# A minibinder for a Glycomyces DUF1877 family protein

The surface this binder covers is mostly a long, acidic loop, with aromatic side chains in and beside it. It belongs to a DUF1877 family protein from Glycomyces, and the 84-residue minibinder meets it with its second and third helices. All structures and outcomes here are model predictions, plausible but untested by experiment.

Target sequence: MGAVMSFTKVTSDELKWAEDNPADVEDFVLGREREEAVDGYLDKGWRDLQELFDAADVDIELRDDGDFIDEEGVYFAWSSGLVAATAALLREATFERLRAHLDPEAAADESALAYVEGCYATLRAFFADAADSGSAAIMTFSY

Starting binder: NPDLDELERLLDRFKAAIRKLQRGDRSEATIEEAERLRKEIFELVLKLLREMDRSSNEEDKRRYERLKKRFFDLIYALRFVMSQ

Predicted structure:
């Protein structure tokens, strides 16, 4: 069973509200997703991306960098500062650089790498857009 | 740091409750204990987050991050076993 990860762009005020109102965050996130065209959906590919970051020694922890919003561990707060720092790391960690750190066996699986490259492109585009507007994010970690 | 010590103790108890569930002990008492511990740990994690934001003690911050990761792992394990 694999967990699905997505990111939702929010203002810092909306993030503060979410931290103070964890019971209402699900309805908020679902409503925002219906209204926003910005794609932050990584599906299960977040795990493969994390392996790339680890192999390339890139200081991003997709699961662990945010802070708990709710006691069930579904929603996590990514401050605007964390968003900006993550965007900067992603600008430097091009997918070509990331894949260069893989063992030859992992690098030879072109179909799996193409899937992960799509997830990387989504992640990079999301954080670039969020950082450009000074935004925070809510990470959703669902089963 | 006594709050970090308490967090670690609560996490040990939470793990024990989850292991009972994983072995098939699905009694109401065991489920209720796991849920109570999750709430208690969550509240302590939030308290510690504010404390760590104000702290210059890097060793405490690293320990907090490790214990937060343990909590995440255990929440994931609990959600998985309850979905079975």
């Amino acid at each position: 069973m694999g967990a699905v990860m997505s990111f939702t762009k929010v203002t810092s005020d909306e993030l503060k509200w979410a931290e103070d109102n964890p019971a209402d965050v699900e309805d908020f996130v679902l409503g925002r997703e219906r209204e926003e065209a910005v794609d932050g959906y990584l599906d299960k590919g977040w795990r493969d991306l994390q392996e790339l970051f680890d192999a390339a020694d890139v200081d991003i922890e997709l699961r662990d960098d945010g802070d708990f919003i709710d006691e069930e561990g579904v929603y996590f707060a990514w401050s605007s500062g964390l968003v900006a720092a993550t965007a900067a790391l992603l600008r430097e960690a091009t997918f070509e650089r990331l894949r260069a750190h893989l063992d030859p066996e992992a690098a030879a699986d072109e179909s799996a790498l193409a899937y992960v490259e799509g997830c990387y492109a989504t992640l990079r585009a999301f954080f670039a857009d969020a950082a450009d507007s000074g935004s925070a994010a809510i990470m959703t970690f669902s089963y | 740091n006594p709050d970090l010590d308490e967090l670690e103790r609560l996490l040990d108890r939470f793990k024990a409750a989850i292991r009972k569930l994983q072995r098939g002990d699905r009694s109401e008492a065991t489920i209720e204990e796991a849920e109570r511990l999750r709430k208690e740990i969550f509240e302590l994690v939030l308290k510690l987050l504010r404390e760590m934001d104000r702290s210059s003690n890097e060793e405490d911050k690293r320990r907090y991050e490790r214990l937060k990761k343990r909590f995440f792992d255990l929440i994931y394990a609990l959600r998985f076993v309850m979905s079975q």

The target's loop runs from Arg63 to Gly73, with Phe68 in the middle. Nearby lie its strand residues Phe76 and Phe141 and its terminal Tyr143. Every swap is made in the binder, on the best design so far.

## Trial 1

True or false: swapping Arg79 to Tyr would boost predicted affinity.

Result: True, predicted affinity rises, and the swap is kept. On helix 3, arginine lies against the target's Tyr143 and hydrogen-bonds to the backbone of target Glu72. Tyrosine still touches Tyr143 and bonds to that residue's backbone instead. A ring may be the better partner for this aromatic neighbor.

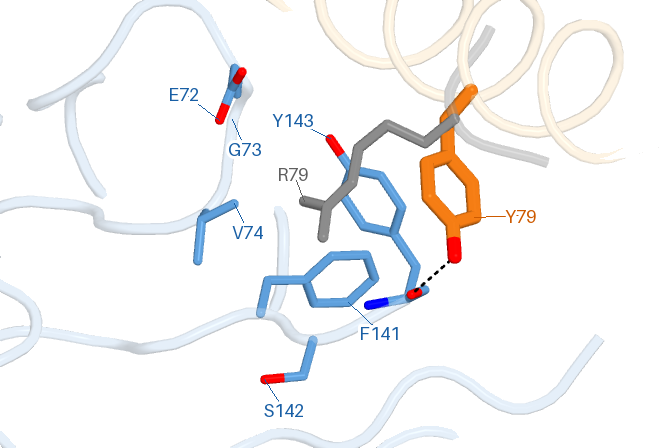
Arg79 to Tyr near target Glu72 and Tyr143, with the old side chain gray, the new one orange and target residues blue. Throughout, dashed lines are the polar contacts of just the one model drawn; some don't hold up in repeat predictions, and the text doesn't count them.

## Trial 2

Is binding predicted to improve with Phe72 to Ile and Ile75 to Arg?

Result: No, it is predicted to be far worse. On helix 3, Phe72 nestles among the target's Arg63, Phe68, Phe76 and Phe141, while Ile75 touches target Phe68 and Glu72. The variant has no reliable placement. Losing a ring or bringing charge into this greasy patch could each be responsible.

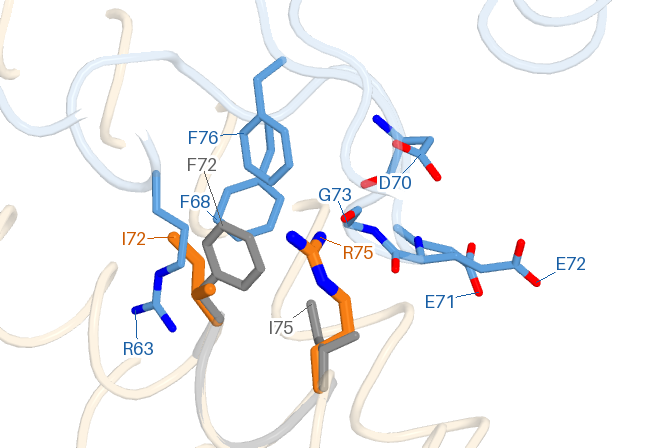
Phe72 to Ile and Ile75 to Arg, overlaid on the earlier pose near target Phe68 and Phe76.

## Trial 3

Suppose you are considering ordering the Tyr79 to Ile variant. Should you expect better or worse binding?

Result: Worse; predicted binding drops steeply, and the model cannot place the binder with confidence. Short, branched isoleucine probably cannot reproduce tyrosine's contact with target Tyr143, and it has no hydroxyl for hydrogen bonding.

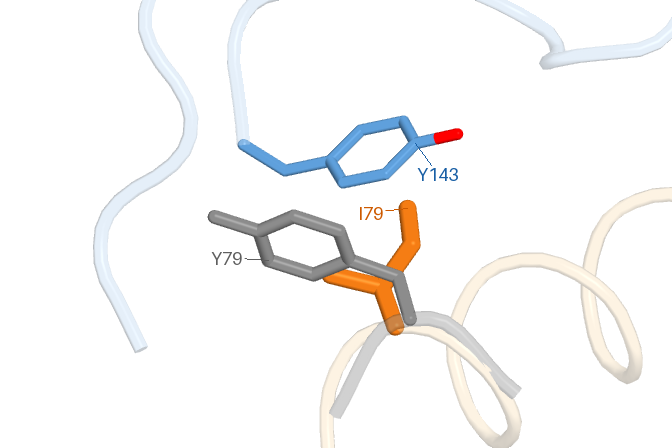
Tyr79 to Ile, overlaid on the earlier pose beside target Tyr143.

## Trial 4

If the best design so far acquires Tyr76 to Glu, which way does predicted binding move?

Result: Upward, and the swap is carried forward. This helix 3 tyrosine rests on the target's Met1 and Tyr143. Glutamate touches target Phe141 and Tyr143 and forms a salt bridge with target Arg63, a positive charge in an acidic loop, which plausibly explains the gain.

Elsewhere, binder Lys39 gains contact with target Glu71, binder Ile75 leaves target Glu72, and binder Tyr79 loses its backbone hydrogen bond.

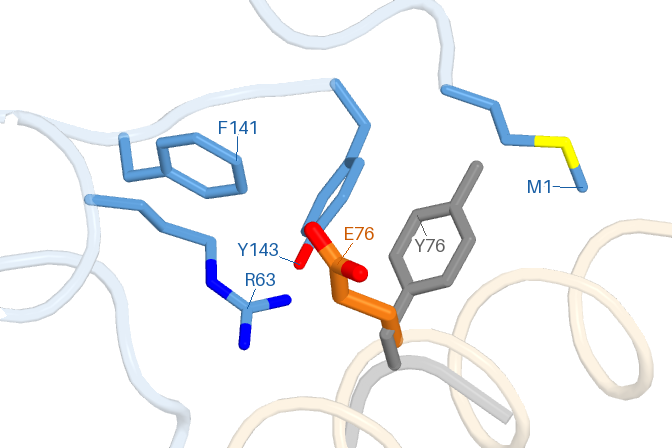
Tyr76 to Glu among target Met1, Arg63, Phe141 and Tyr143.

## Trial 5

Is the Arg13 to Gln variant predicted to be a stronger or weaker binder?

Result: Neither; it comes out about on par and is not kept. Position 13 is on helix 1, where neither side chain makes lasting contact with the target, so the lost charge seems to matter little.

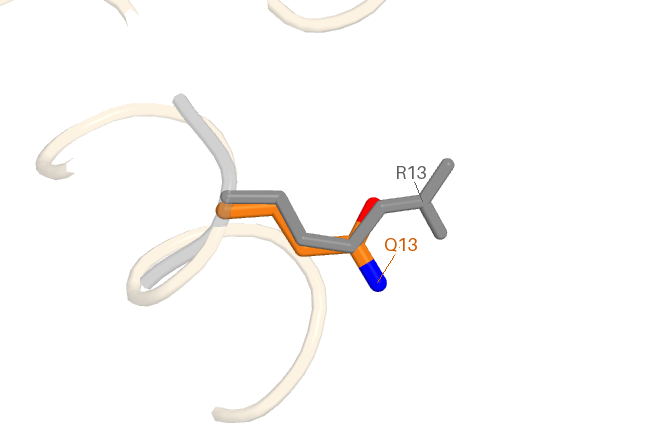
Arg13 to Gln, with no target residue close enough to draw.

## Trial 6

Claim: with Ile75 to Val and Phe80 to Ile, predicted binding stays about equal. True or false?

Result: False; it is predicted to be much worse, with no settled binding position. On helix 3, Ile75 touches the target's Phe68 and Gly73, whereas Phe80 has no regular partner. That casts suspicion on the shorter valine, though this pair cannot establish the cause.

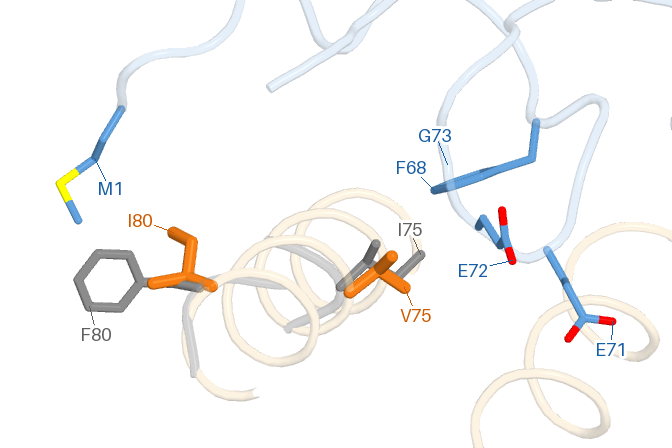
Ile75 to Val and Phe80 to Ile, overlaid on the earlier pose near target Met1, Phe68 and Gly73.

## Trial 7

True or false: swapping Lys39 to Asn would raise predicted affinity.

Result: False; predicted affinity falls sharply, and the complex becomes uncertain. Lys39 on helix 2 lies against target Glu71. Shorter, neutral asparagine probably sacrifices both reach and attraction to the acidic loop, although that modest contact hardly explains so large a loss.

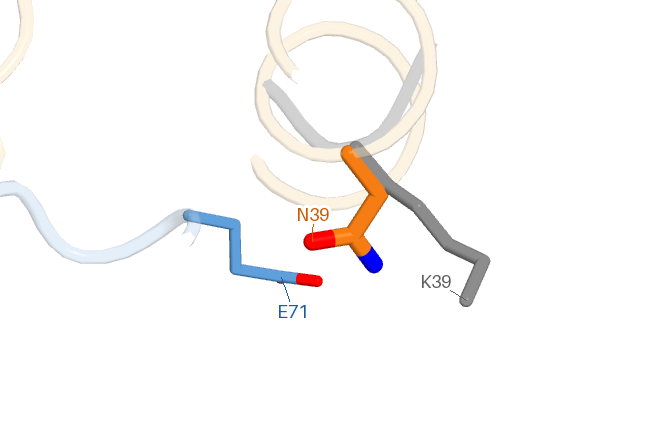
Lys39 to Asn, overlaid on the earlier pose beside target Glu71.

## Trial 8

Does the binder do better in the model with Phe80 to Ile alone?

Result: No, predicted binding is about the same, and Phe80 stays. Neither side chain engages the target consistently. This points further toward valine as the trouble in trial 6.

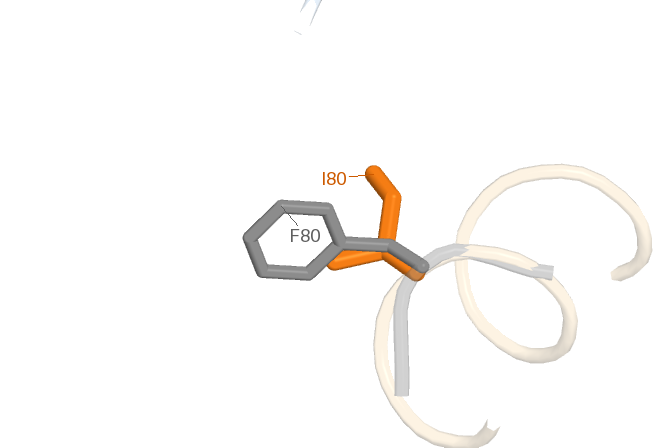
Phe80 to Ile, with no target residue within drawing range.

## Trial 9

Before ordering a variant with Glu76 to Asp and Tyr79 to Thr, would you expect better or worse binding?

Result: Worse, by a wide predicted margin, and no dependable pose emerges. Both original residues touch target Tyr143, and Glu76 also reaches target Arg63 and Phe141. Aspartate keeps the charge on a shorter arm, while threonine lacks the ring. Either could undo this end of the interface.

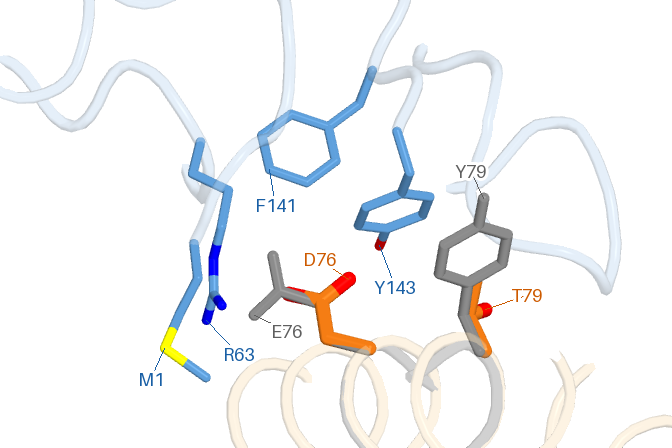
Glu76 to Asp and Tyr79 to Thr, overlaid on the earlier pose near target Arg63, Phe141 and Tyr143.

## Trial 10

Imagine adding Arg38 to Leu and Glu76 to His. Where does predicted binding go?

Result: Steeply downward, leaving the binder's position unclear. Arg38 on helix 2 forms a salt bridge with target Glu71, as binder Glu76 does with target Arg63. Neither replacement supplies the matching charge, but their separate costs are unknown.

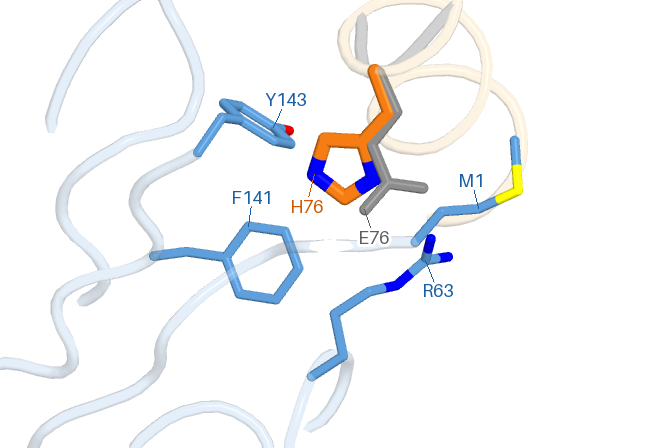
Glu76 to His, overlaid on the earlier pose near target Arg63, Phe141 and Tyr143.

## Trial 11

Does Glu76 to Ser make a stronger or weaker binder in the model?

Result: Much weaker, as predicted, with no trustworthy docking. Serine lacks the charge to pair with target Arg63 and is probably too small to cover target Phe141 and Tyr143. Since neutral tyrosine served here earlier, size likely matters as well as charge.

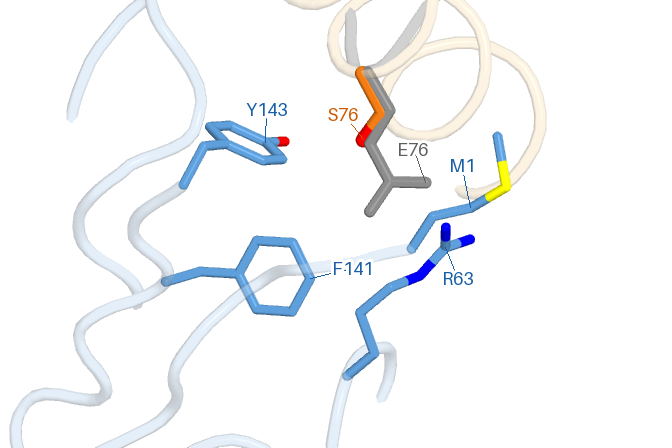
Glu76 to Ser, overlaid on the earlier pose near target Arg63, Phe141 and Tyr143.

## Trial 12

Claim: the Ile75 to Val variant and the best design so far have about equal predicted affinity. True or false?

Result: False; the variant is predicted to bind far worse and finds no clear pose. Valine is just one carbon smaller, suggesting a close fit against target Phe68 and Gly73. This swap alone is enough to account for trial 6.

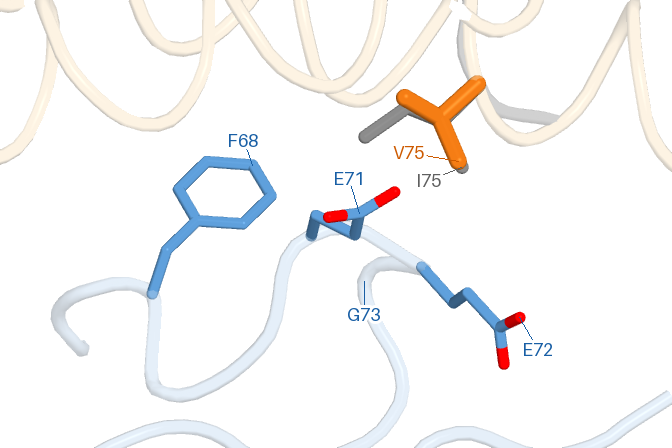
Ile75 to Val, overlaid on the earlier pose beside target Phe68 and Gly73.

## Trial 13

True or false: Phe42 to His together with Glu76 to Asp would boost predicted affinity.

Result: False; predicted affinity drops heavily, and the binder's placement is unresolved. Phe42 on helix 2 spans the target's Phe68, Ile69, Asp70 and Glu71, which smaller, more polar histidine may cover poorly. Aspartate may fall short of target Arg63, but it again comes paired, so neither swap can be singled out.

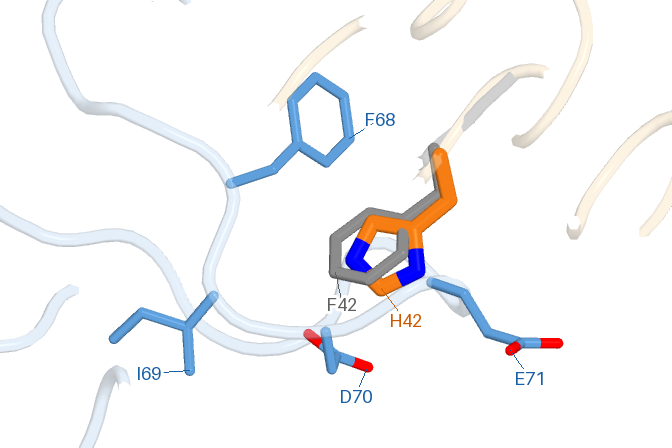
Phe42 to His, overlaid on the earlier pose along target Phe68 through Glu71.

## Trial 14

Is binding predicted to be better with Glu65 to Ile and Phe72 to Leu?

Result: No, it is predicted to be about the same, and the pair is not adopted. On helix 3, Glu65 only grazes target Asp64, and isoleucine makes no lasting contact. Leu72 retains the target's Arg63, Phe68 and Phe76, trading Phe141 for Asp64. In this pairing, a hydrophobic side chain without a ring appears sufficient.

Meanwhile, binder Glu76 gains a salt bridge with target Arg47, and binder Arg38 stops packing against target Glu71.

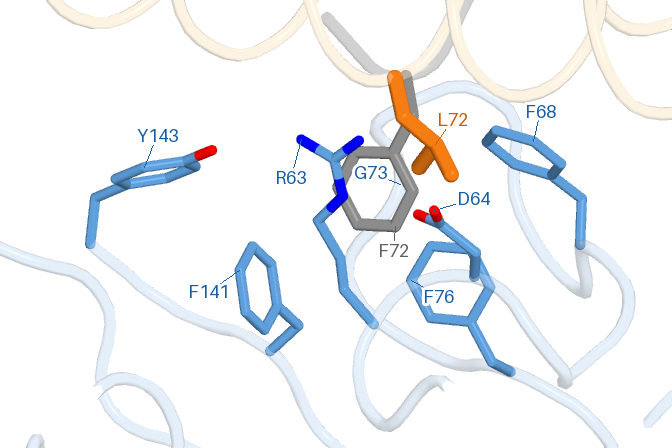
Phe72 to Leu among target Arg63, Asp64, Phe68, Phe76 and Phe141.

## Trial 15

You could order a variant with Leu49 to Tyr and Lys69 to His. Is its expected binding better or worse?

Result: Worse; predicted binding falls a long way, with no convincing pose. Leu49 on helix 2 touches target Asp67, where tyrosine might be too bulky. Lys69 on helix 3 sits near the like-charged target Arg63, so histidine could ease repulsion. The contacts do not reveal which swap does the harm.

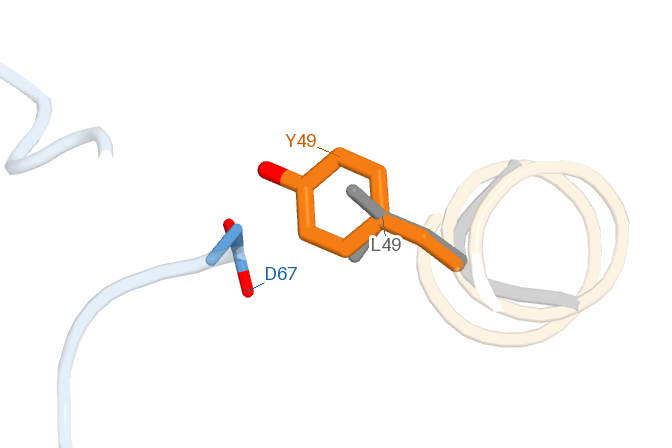
Leu49 to Tyr, overlaid on the earlier pose beside target Asp67.

## Trial 16

If the binder takes on Leu46 to Gln and Leu78 to Phe, which way does predicted binding move?

Result: Upward, and both swaps are kept. Leu46 on helix 2 only brushes target Phe68, whereas glutamine hydrogen-bonds to its backbone. Position 78 on helix 3 has no steady partner before or after, and binder Ile75 gains contact with target Tyr143.

Satisfying a loop's polar backbone is an appealing explanation, but Phe78 could help indirectly, and neither swap is tested alone.

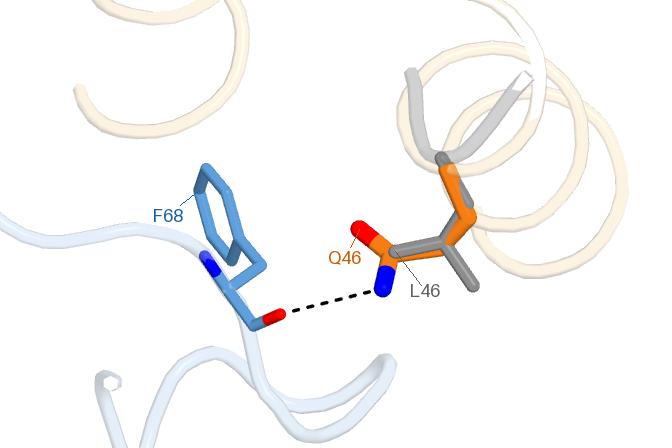
Leu46 to Gln beside target Phe68.

## Trial 17

Is the Phe72 to Asp variant expected to be a stronger or weaker binder?

Result: Far weaker in the prediction, with no secure placement. Target Arg63 is nearby, but so are target Phe68, Phe76 and Phe141. A short, charged side chain probably leaves these rings uncovered and is costly to bury, unlike phenylalanine or leucine.

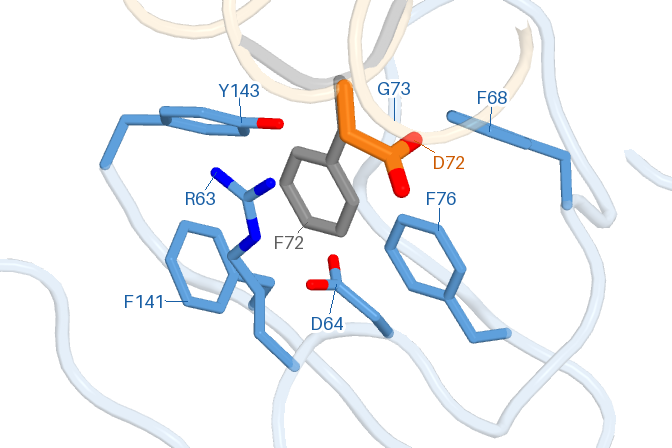
Phe72 to Asp, overlaid on the earlier pose among target Arg63, Phe68, Phe76 and Phe141.

## Trial 18

Claim: swapping Tyr79 to Arg leaves predicted binding about equal. True or false?

Result: False; predicted binding is worse, and tyrosine stays. Arginine still touches target Tyr143 and restores the hydrogen bond to target Glu72's backbone. Binder Glu76 gains a hydrogen bond to Tyr143, while binder Ile75 loses contact with it. Tyrosine is favored even without its earlier hydrogen bond, suggesting that ring packing is its advantage.

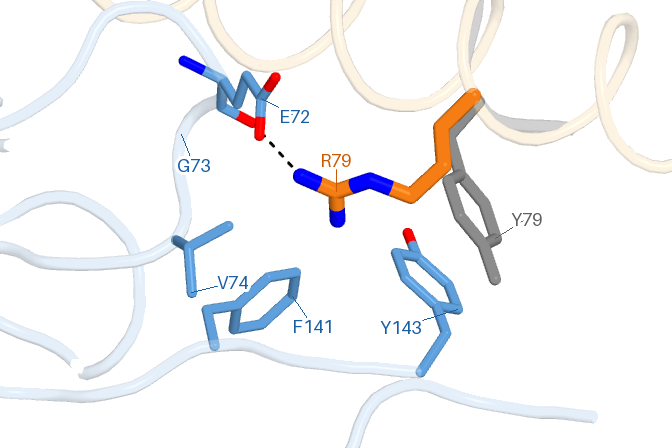
Tyr79 to Arg near target Glu72, Phe141 and Tyr143.

## What this target wants

The best design overall comes from trial 16 and carries Leu46 to Gln, Tyr76 to Glu, Leu78 to Phe and Arg79 to Tyr. It is predicted to bind far better than the starting design, with a confidently modelled interface.

Final binder: NPDLDELERLLDRFKAAIRKLQRGDRSEATIEEAERLRKEIFELVQKLLREMDRSSNEEDKRRYERLKKRFFDLIEAFYFVMSQ

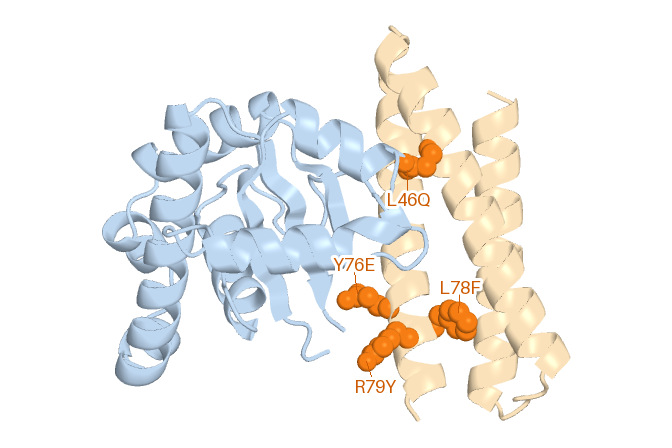
The final complex, with the target pale blue, the binder pale orange and side chains that differ from the start as orange spheres.

The predictions favor a hydrophobic center around the target's Phe68, formed by binder Phe42, Phe71, Phe72 and Ile75. Position 75 needs isoleucine's full length, while position 72 appears to accept leucine. Beside target Tyr143, binder position 79 does best with tyrosine and position 76 with glutamate, which also reaches target Arg63.

Around this center, the favored design matches the loop's charges: binder Arg38 and Lys39 meet target Glu71, binder Lys68 pairs with target Asp67, and binder Asp73 pairs with target Arg63. Binder Gln46, introduced together with Phe78, bonds to the loop's backbone. Binder positions 13 and 80 seem more forgiving.

The predictions argue against burying an acid at binder position 72, or shortening the side chains at binder positions 39, 75, 76 and 79, even by a change as mild as isoleucine to valine.